The target, an HTH marR-type domain-containing protein from Oxalobacteraceae: MPKKHEASLSPRVLAASEALRLTLKRLVREMRRDASENGGDIPLVQYMLLAIIQEQPGIGVAELARMENVRAATMSGHIKSMEEAGLVERSAPDPQDRRRSGLQATALGTERIEALRDKRRDWMAQRIAGLTPAQLSALEAAIEPLNLIGSP

The starting design, a 72-residue minibinder: SSPLEELLSLMRFLFNAVGGSSEEAKRELREAEDKMRRVYELAKSPSDDVMDALFQYMIEFLVQVIKDLENQ

This is the structural model for those sequences.
């Protein structure tokens, strides 16, 4: 009976699977849309660079170019754009390597990335806060099943 | 497991859930994973800001996968 395994998937299970897939697609798109509307005009590559520069003040263009897998000239273009936007600035040249330019976040860069992080961290909670008590209860009851189907 | 491995597991789960299956899409997934590992390793002790940036990168990647599937 080579078809027994497929015949064990009920119409109810197949419908739930499709509904969940469509819901996940919608949630992914909403997360992108929310970031765009609340994140300002910082391109994602610049956000990523700024986060690293803030964490490692003095980091050089060569290290960042390797991270992005691009040439140093290409990375210098990203950095110039960020300097023009007031997000980063150059620090004193490295005394041991004059070609290496150290980078640090400006006060504006620091304020901008903190605001973006705070808005994204709260996004899900703000959406959940809009649910009725019954809807919240249904969501809470779904957490364990979702963890189960996400496990290998 | 590390915060990176948890995020990569989420990305793989969502990739499969949204219908990613072609060899081209799987190659793109591996490239995205490699990029995320490079960012994580460069950060050494990744802050919440770095982890948020990685999460957003995952979201942009998944949106592109969805768009590619709809244009086939």
């Amino acid at each position: 009976m080579p078809k027994k395994h497929e015949a064990s998937l009920s119409p109810r299970v197949l419908a739930a699977s499709e509904a969940l897939r469509l819901t996940l697609k919608r949630l992914v798109r909403e997360m992108r849309r929310d970031a765009s509307e609340n994140g300002g005009d910082i391109p994602l590559v610049q956000y990523m660079l700024l986060a690293i520069i803030q964490e490692q003040p003095g980091i050089g263009v060569a290290e960042l170019a390797r991270m992005e897998n691009v040439r140093a000239a290409t990375m210098s273009g990203h950095i110039k754009s960020m300097e023009e936007a007031g997000l980063v600035e150059r620090s004193a040249p490295d005394p041991q390597d004059r070609r290496r330019s150290g980078l640090q976040a400006t006060a504006l860069g620091t304020e901008r990335i903190e605001a973006l992080r705070d808005k994204r961290r709260d996004w899900m909670a703000q959406r959940i806060a809009g649910l009725t008590p019954a809807q919240l209860s249904a969501l809470e009851a779904a957490i364990e099943p979702l963890n189960l189907i996400g496990s290998p | 497991s590390s915060p990176l491995e948890e995020l990569l597991s989420l990305m793989r789960f969502l990739f499969n859930a949204v219908g990613g299956s072609s060899e081209e899409a799987k190659r793109e997934l591996r490239e995205a994973e490699d990029k995320m590992r490079r960012v994580y390793e460069l950060a050494k002790s990744p802050s919440d800001d770095v982890m948020d940036a990685l999460f957003q990168y995952m979201i942009e990647f998944l949106v592109q996968v969805i768009k590619d599937l709809e244009n086939q």

The site was mostly helical. Binder helix 1 lay against target Leu24 and Lys25, while helix 2 covered a hydrophobic patch around target Met48, Ile52 and Met67. The following loop met target Glu55, and helix 3 ran from target Arg117 and Arg120 past Tyr47 to Arg32 and Arg29. All structures and effects on binding here were computed, not measured. Mutations always refer to the binder, and the parent sequence means the best design at that point.

The first mutant, p.Ser47Arg with p.Ile59Met, ranked far lower than the start. Binder Ser47 had hydrogen-bonded to target Glu55, and binder Ile59 had rested against target Met31 and Arg32. The mutant could not be placed reliably, so there were no new contacts to interpret.

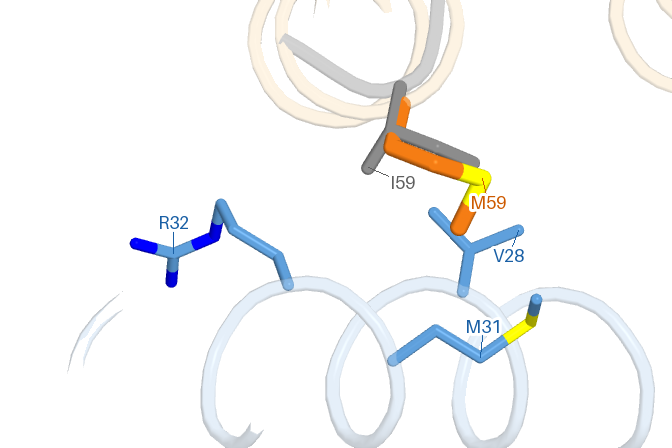
Binder p.Ile59Met, with the old side chain gray, the new one orange, and target Val28, Met31 and Arg32 blue. Each close-up shows one of several predicted models, with close polar atoms joined by dashes; a bond that most other predictions lack is treated as absent in the text.

Pairing p.Ala17Tyr with p.Glu70Thr was expected to reduce affinity sharply. Tyrosine lay against target Arg21, where alanine had made a backbone hydrogen bond. Threonine gave up the salt bridge to target Arg29, and binder Ile66 left target Val28, suggesting a loosened end of helix 3.

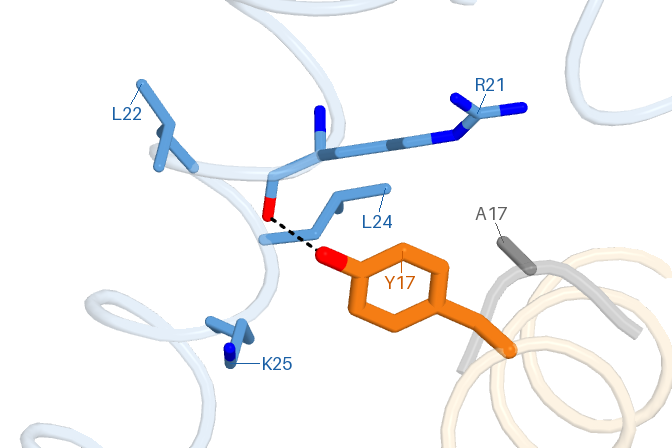
Binder p.Ala17Tyr beside target Arg21, Leu24 and Lys25.

The combination of p.Asp48Trp, p.Val50Tyr and p.Gln56Tyr was far inferior by the score. The aromatics reached additional target residues, including Arg117, Ile52 and Ala35. However, the salt bridge to target Arg121 disappeared, and binder Asp52 stopped packing against target Tyr47. Extra bulk may have disturbed the fit.

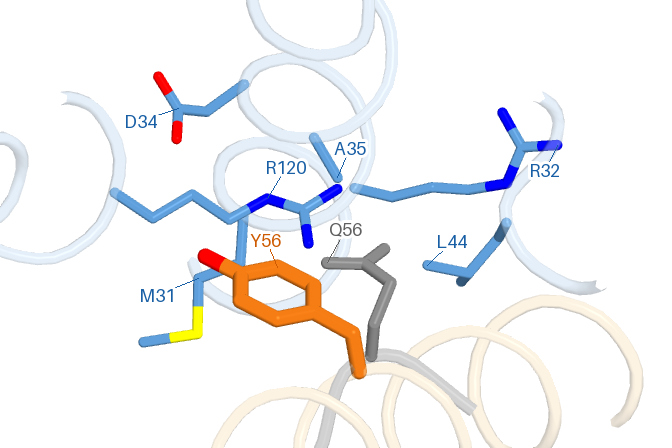
Binder p.Gln56Tyr with target Ala35, Leu44 and Arg120.

With p.Ala17Glu and p.Ile59Ser, the design was much less likely to bind, by the model. No dependable binding arrangement emerged. Serine would offer target Met31 and Arg32 less nonpolar surface than isoleucine had, but its effect was not separated from the change near target Arg21.

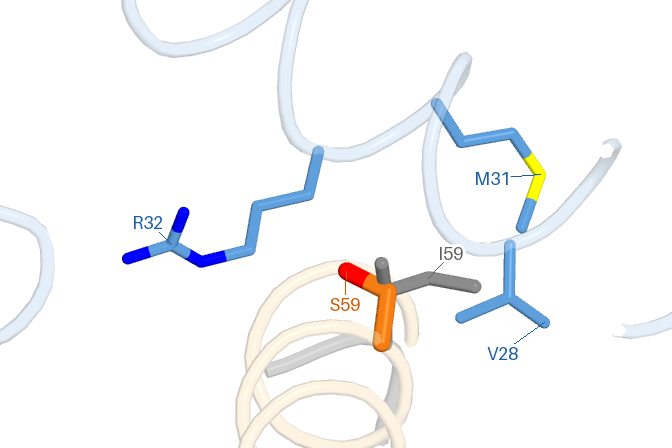
Binder p.Ile59Ser facing target Val28, Met31 and Arg32.

Next, p.Pro46Gln plus p.Gln56Lys ranked far lower. Proline had only grazed target Glu55, while binder Gln56 had leaned on target Arg120. A floppier loop or lysine–arginine repulsion was plausible, though the mutant's placement was too uncertain to tell.

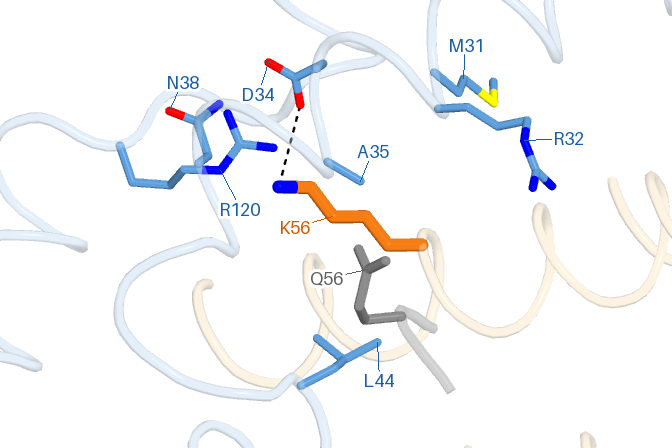
Binder p.Gln56Lys near target Arg32, Leu44 and Arg120.

Together, p.Val18Ile, p.Asp48Pro and p.Asp49Asn ranked higher and became the parent sequence. Isoleucine kept the contact with target Lys25. Proline, often comfortable at the start of a helix, exchanged a salt bridge with target Arg121 for packing against target Arg117. Asparagine hydrogen-bonded to that same Arg117 in place of a salt bridge, and retained target Gln54 and Ile113. No single mutation could be credited.

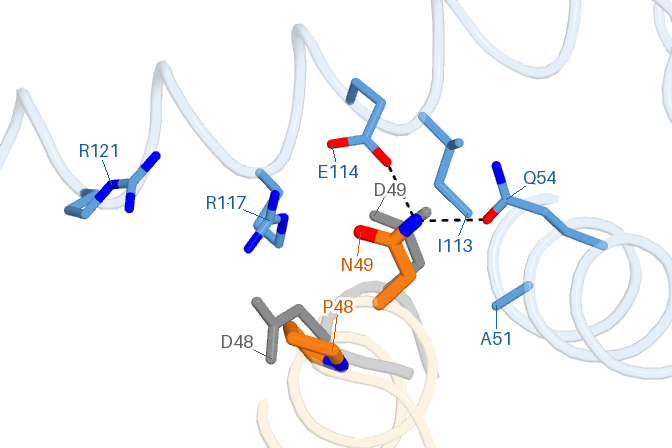
Binder p.Asp49Asn and p.Asp48Pro among target Gln54, Ile113, Arg117 and Arg121.

On this background, p.Ile18Thr, p.Asp52Glu and p.Ala53Thr were expected to reduce affinity greatly. Binder Thr18 still met target Lys25, and the longer Glu52 still bridged to target Arg120. But binder positions 52 and 53 both lost target Tyr47, a likely contributor to the drop.

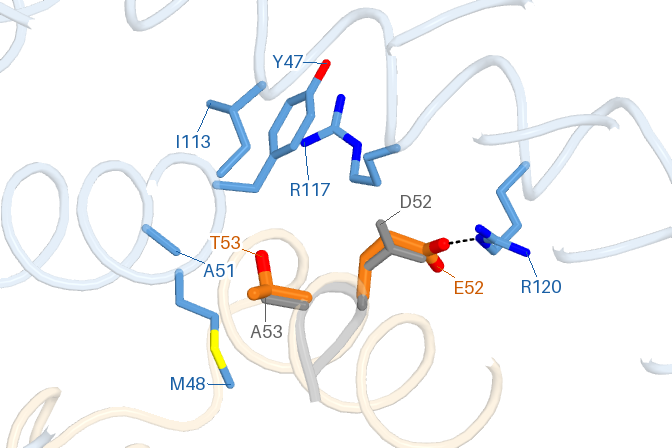
Binder p.Ala53Thr and p.Asp52Glu with target Tyr47, Met48 and Arg120.

Combining p.Leu14Trp with the reversion p.Pro48Asp left the ranking essentially unchanged, and the parent sequence stayed. Tryptophan kept leucine's contact with target Leu24, hydrogen-bonded to its backbone and reached target Val28. Aspartate largely let go of target Arg117, so gains and losses may have cancelled.

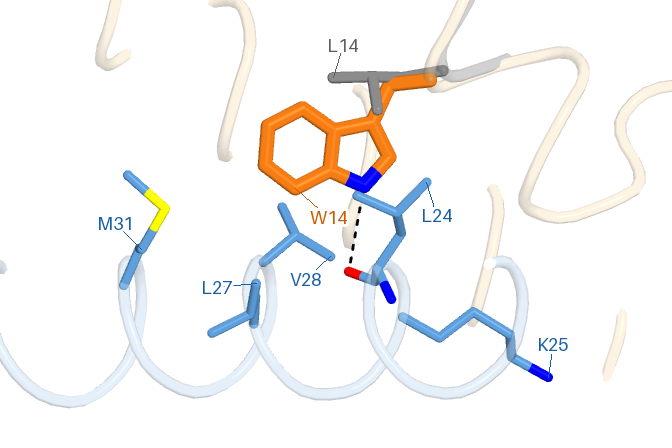
Binder p.Leu14Trp beside target Leu24 and Val28.

The mutant carrying p.Gln56Asp, p.Glu60Phe and p.Glu70Asp was inferior by the score. Binder Asp56 gained a salt bridge to target Arg120 and binder Asp70 preserved the one to target Arg29, but phenylalanine forfeited the one to target Arg32. Binder Asp52 also lost target Tyr47, perhaps because the added acid rearranged the polar network.

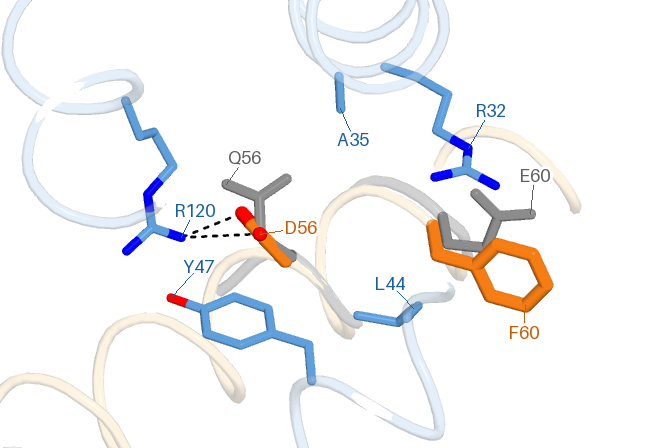
Binder p.Gln56Asp and p.Glu60Phe with target Arg32, Leu44, Tyr47 and Arg120.

Alone, p.Asp52Leu made binding less likely, by the model. Leucine touched target Tyr47, Arg117 and Arg120, but could not reproduce aspartate's hydrogen bond to the tyrosine or its salt bridge to Arg120. Binder Pro48 and Asn49 lost their hold on target Arg117 too. Filling the space was apparently not enough.

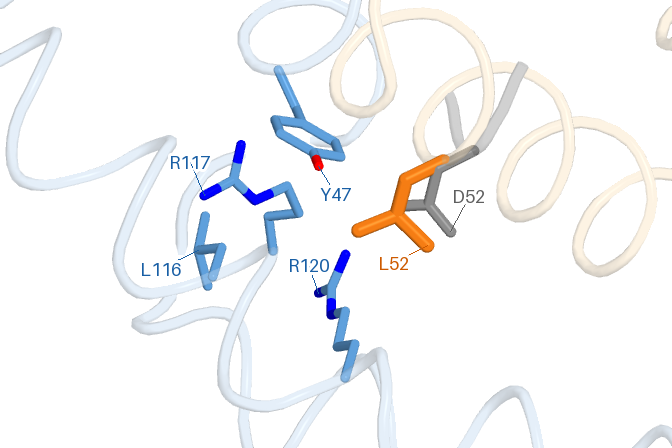
Binder p.Asp52Leu among target Tyr47, Arg117 and Arg120.

Introducing p.Lys35Arg, p.Ala43Ser and p.Asn49Arg sent the design far lower in rank. Binder position 35 kept its salt bridge to target Glu68, while serine lost alanine's backbone hydrogen bond to target Gln56. Binder Arg49 paired with target Glu114 but abandoned target Ile113 and Arg117, possibly a poor exchange.

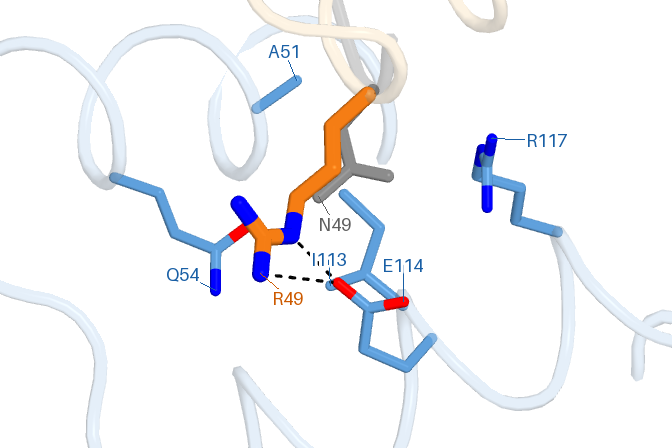
Binder p.Asn49Arg near target Gln54, Ile113, Glu114 and Arg117.

In the loop, p.Lys44Asn, p.Ser45Glu and p.Ser47Glu were expected to reduce affinity. Contact with target Gln56 faded, and binder Glu45 found no stable partner. Binder Glu47 put a negative charge beside target Glu55, where serine had hydrogen-bonded, making repulsion a reasonable suspect.

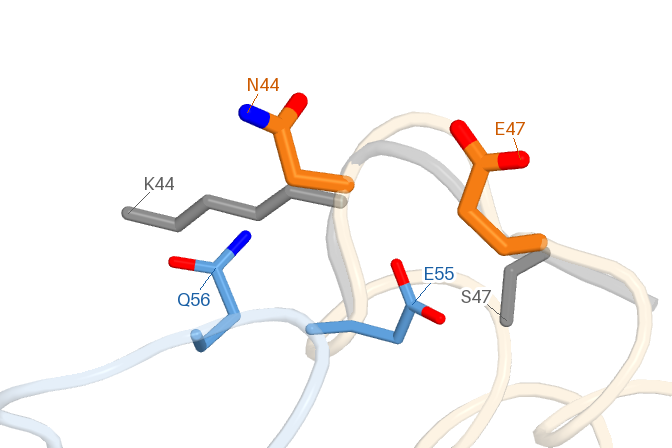
Binder p.Ser47Glu and p.Lys44Asn opposite target Glu55 and Gln56.

The single mutation p.Val63Asp was superior by the score and was carried forward. Valine had touched target Val28 and Arg32, whereas aspartate kept only the arginine, without a salt bridge. An acid might suit this basic neighborhood, but the contacts did not explain the gain.

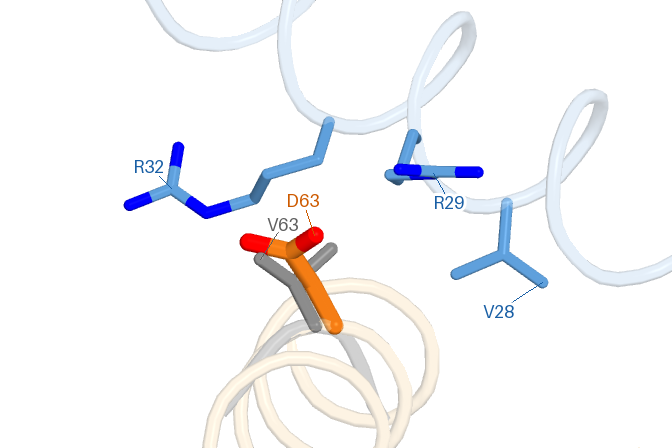
Binder p.Val63Asp facing target Val28, Arg29 and Arg32.

Adding p.Ala17Asp and p.Leu42Trp made the design far less likely to bind, by the model. Aspartate settled against target Arg21, and tryptophan hydrogen-bonded to target Glu63 while spreading toward target Glu55 and Gln56. The ring may have crowded its neighbors, since binder Val39 lost target Met48, and binder Ala43 and Lys44 lost target Gln56.

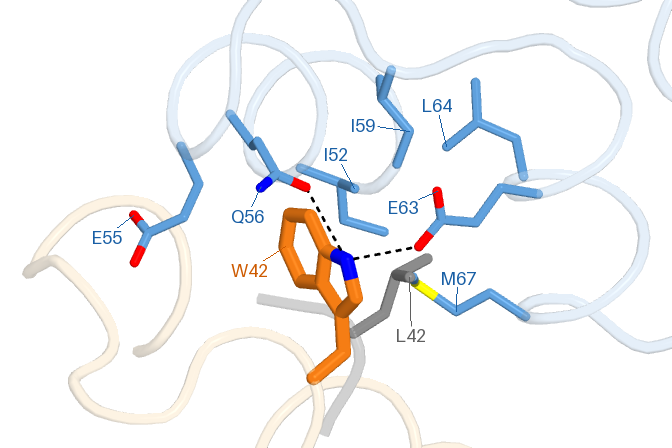
Binder p.Leu42Trp with target Ile52, Gln56, Glu63 and Met67.

The p.Asn49Val mutant ranked about level with the parent sequence and was not kept. Valine traded hydrogen bonds to target Gln54 and Arg117 for packing against target Tyr47 and Ala51, while retaining target Ile113. Nonpolar contact seemed an adequate substitute here.

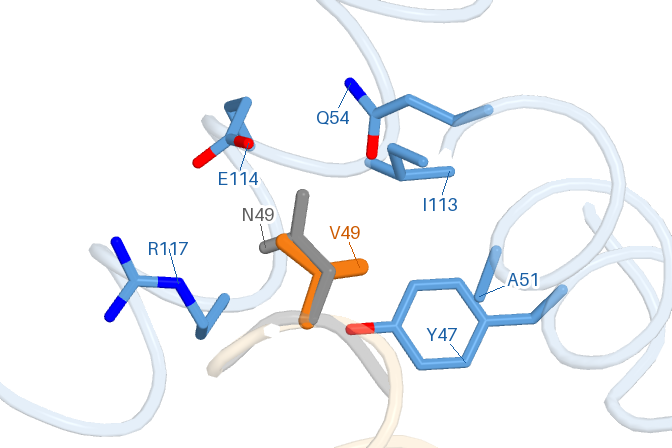
Binder p.Asn49Val among target Tyr47, Ala51, Gln54 and Ile113.

Little change in affinity was expected from p.Ser45Arg with p.Asp63Phe, and neither was retained. Arginine formed a salt bridge with target Glu55. Phenylalanine covered target Arg29 as well as Arg32, but binder Ile66 and Glu60 lost their respective packing there. A negative charge at binder position 63 thus appeared dispensable, at least in this pairing.

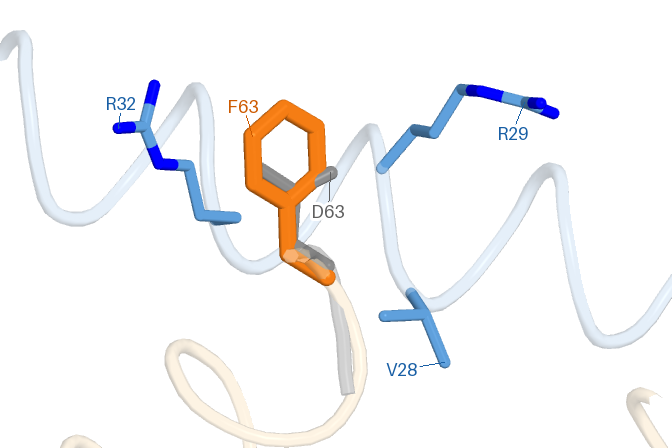
Binder p.Asp63Phe beside target Val28, Arg29 and Arg32.

The pair p.Lys44Gly and p.Glu70Asp ranked higher, giving a new parent sequence. Glycine only brushed target Gln56, where lysine had packed, and the shorter acid switched its salt bridge from target Arg29 to Lys25. Either the new pairing or a more relaxed loop could have helped.

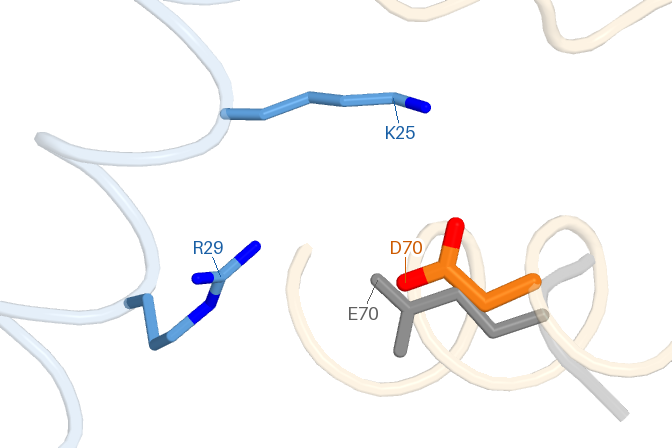
Binder p.Glu70Asp with target Lys25 and Arg29.

A mutant with p.Phe13Tyr and p.Leu42Tyr was inferior by the score. Binder Tyr13 lost most of phenylalanine's contact with target Ile149 and Gly150. Binder Tyr42 met target Glu63 and Met67 but left target Ile52, Ile59 and Leu64. These nonpolar surfaces may have accommodated the larger, hydroxyl-bearing side chains poorly.

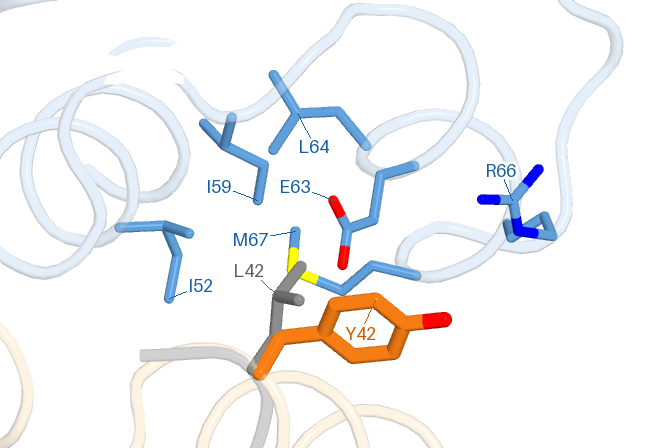
Binder p.Leu42Tyr near target Ile52, Ile59, Glu63, Leu64 and Met67.

The best design overall carried p.Val18Ile, p.Lys44Gly, p.Asp48Pro, p.Asp49Asn, p.Val63Asp and p.Glu70Asp. It ranked far higher than the start, with a confidently predicted interface.

Its sequence: SSPLEELLSLMRFLFNAIGGSSEEAKRELREAEDKMRRVYELAGSPSPNVMDALFQYMIEFLDQVIKDLDNQ

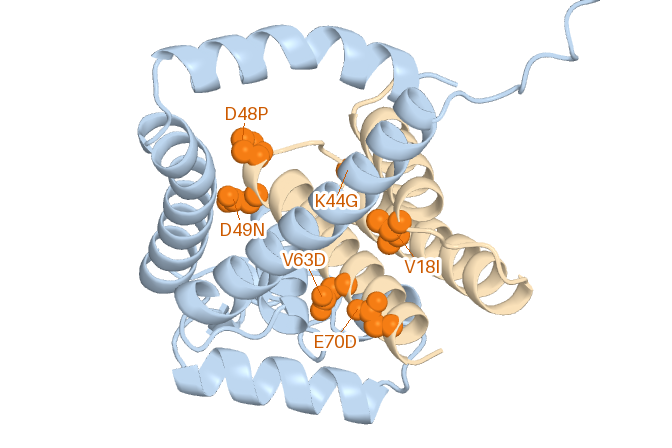
The final complex, with the target pale blue, the binder pale orange and side chains that differ from the start as orange spheres.

For this target, the predictions favored a fitted polar center flanked by hydrophobic packing. The clearest case was binder Asp52, a short acid linking target Tyr47 and Arg120, with a small Ala53 beside it. Binder position 49 accepted compact asparagine or valine against target Ile113. The favored nonpolar contacts placed binder Val39 and Leu42 on the patch around target Ile52 and Met67, binder Ile59 on target Met31, and binder Phe13 on target Ile149. Binder Ser47 supplied a hydroxyl to target Glu55, and acids at binder positions 60 and 70 paired with target Arg32 and Lys25. At binder position 63, aspartate was preferred to valine.

The predictions disfavored designs that broke the hydrogen bond to target Tyr47, put aromatics at binder position 42, charged position 47, or replaced binder Gln56 or Ile59. Most of those warnings came from combined mutations, so they were less certain than the preference for aspartate over leucine at binder position 52.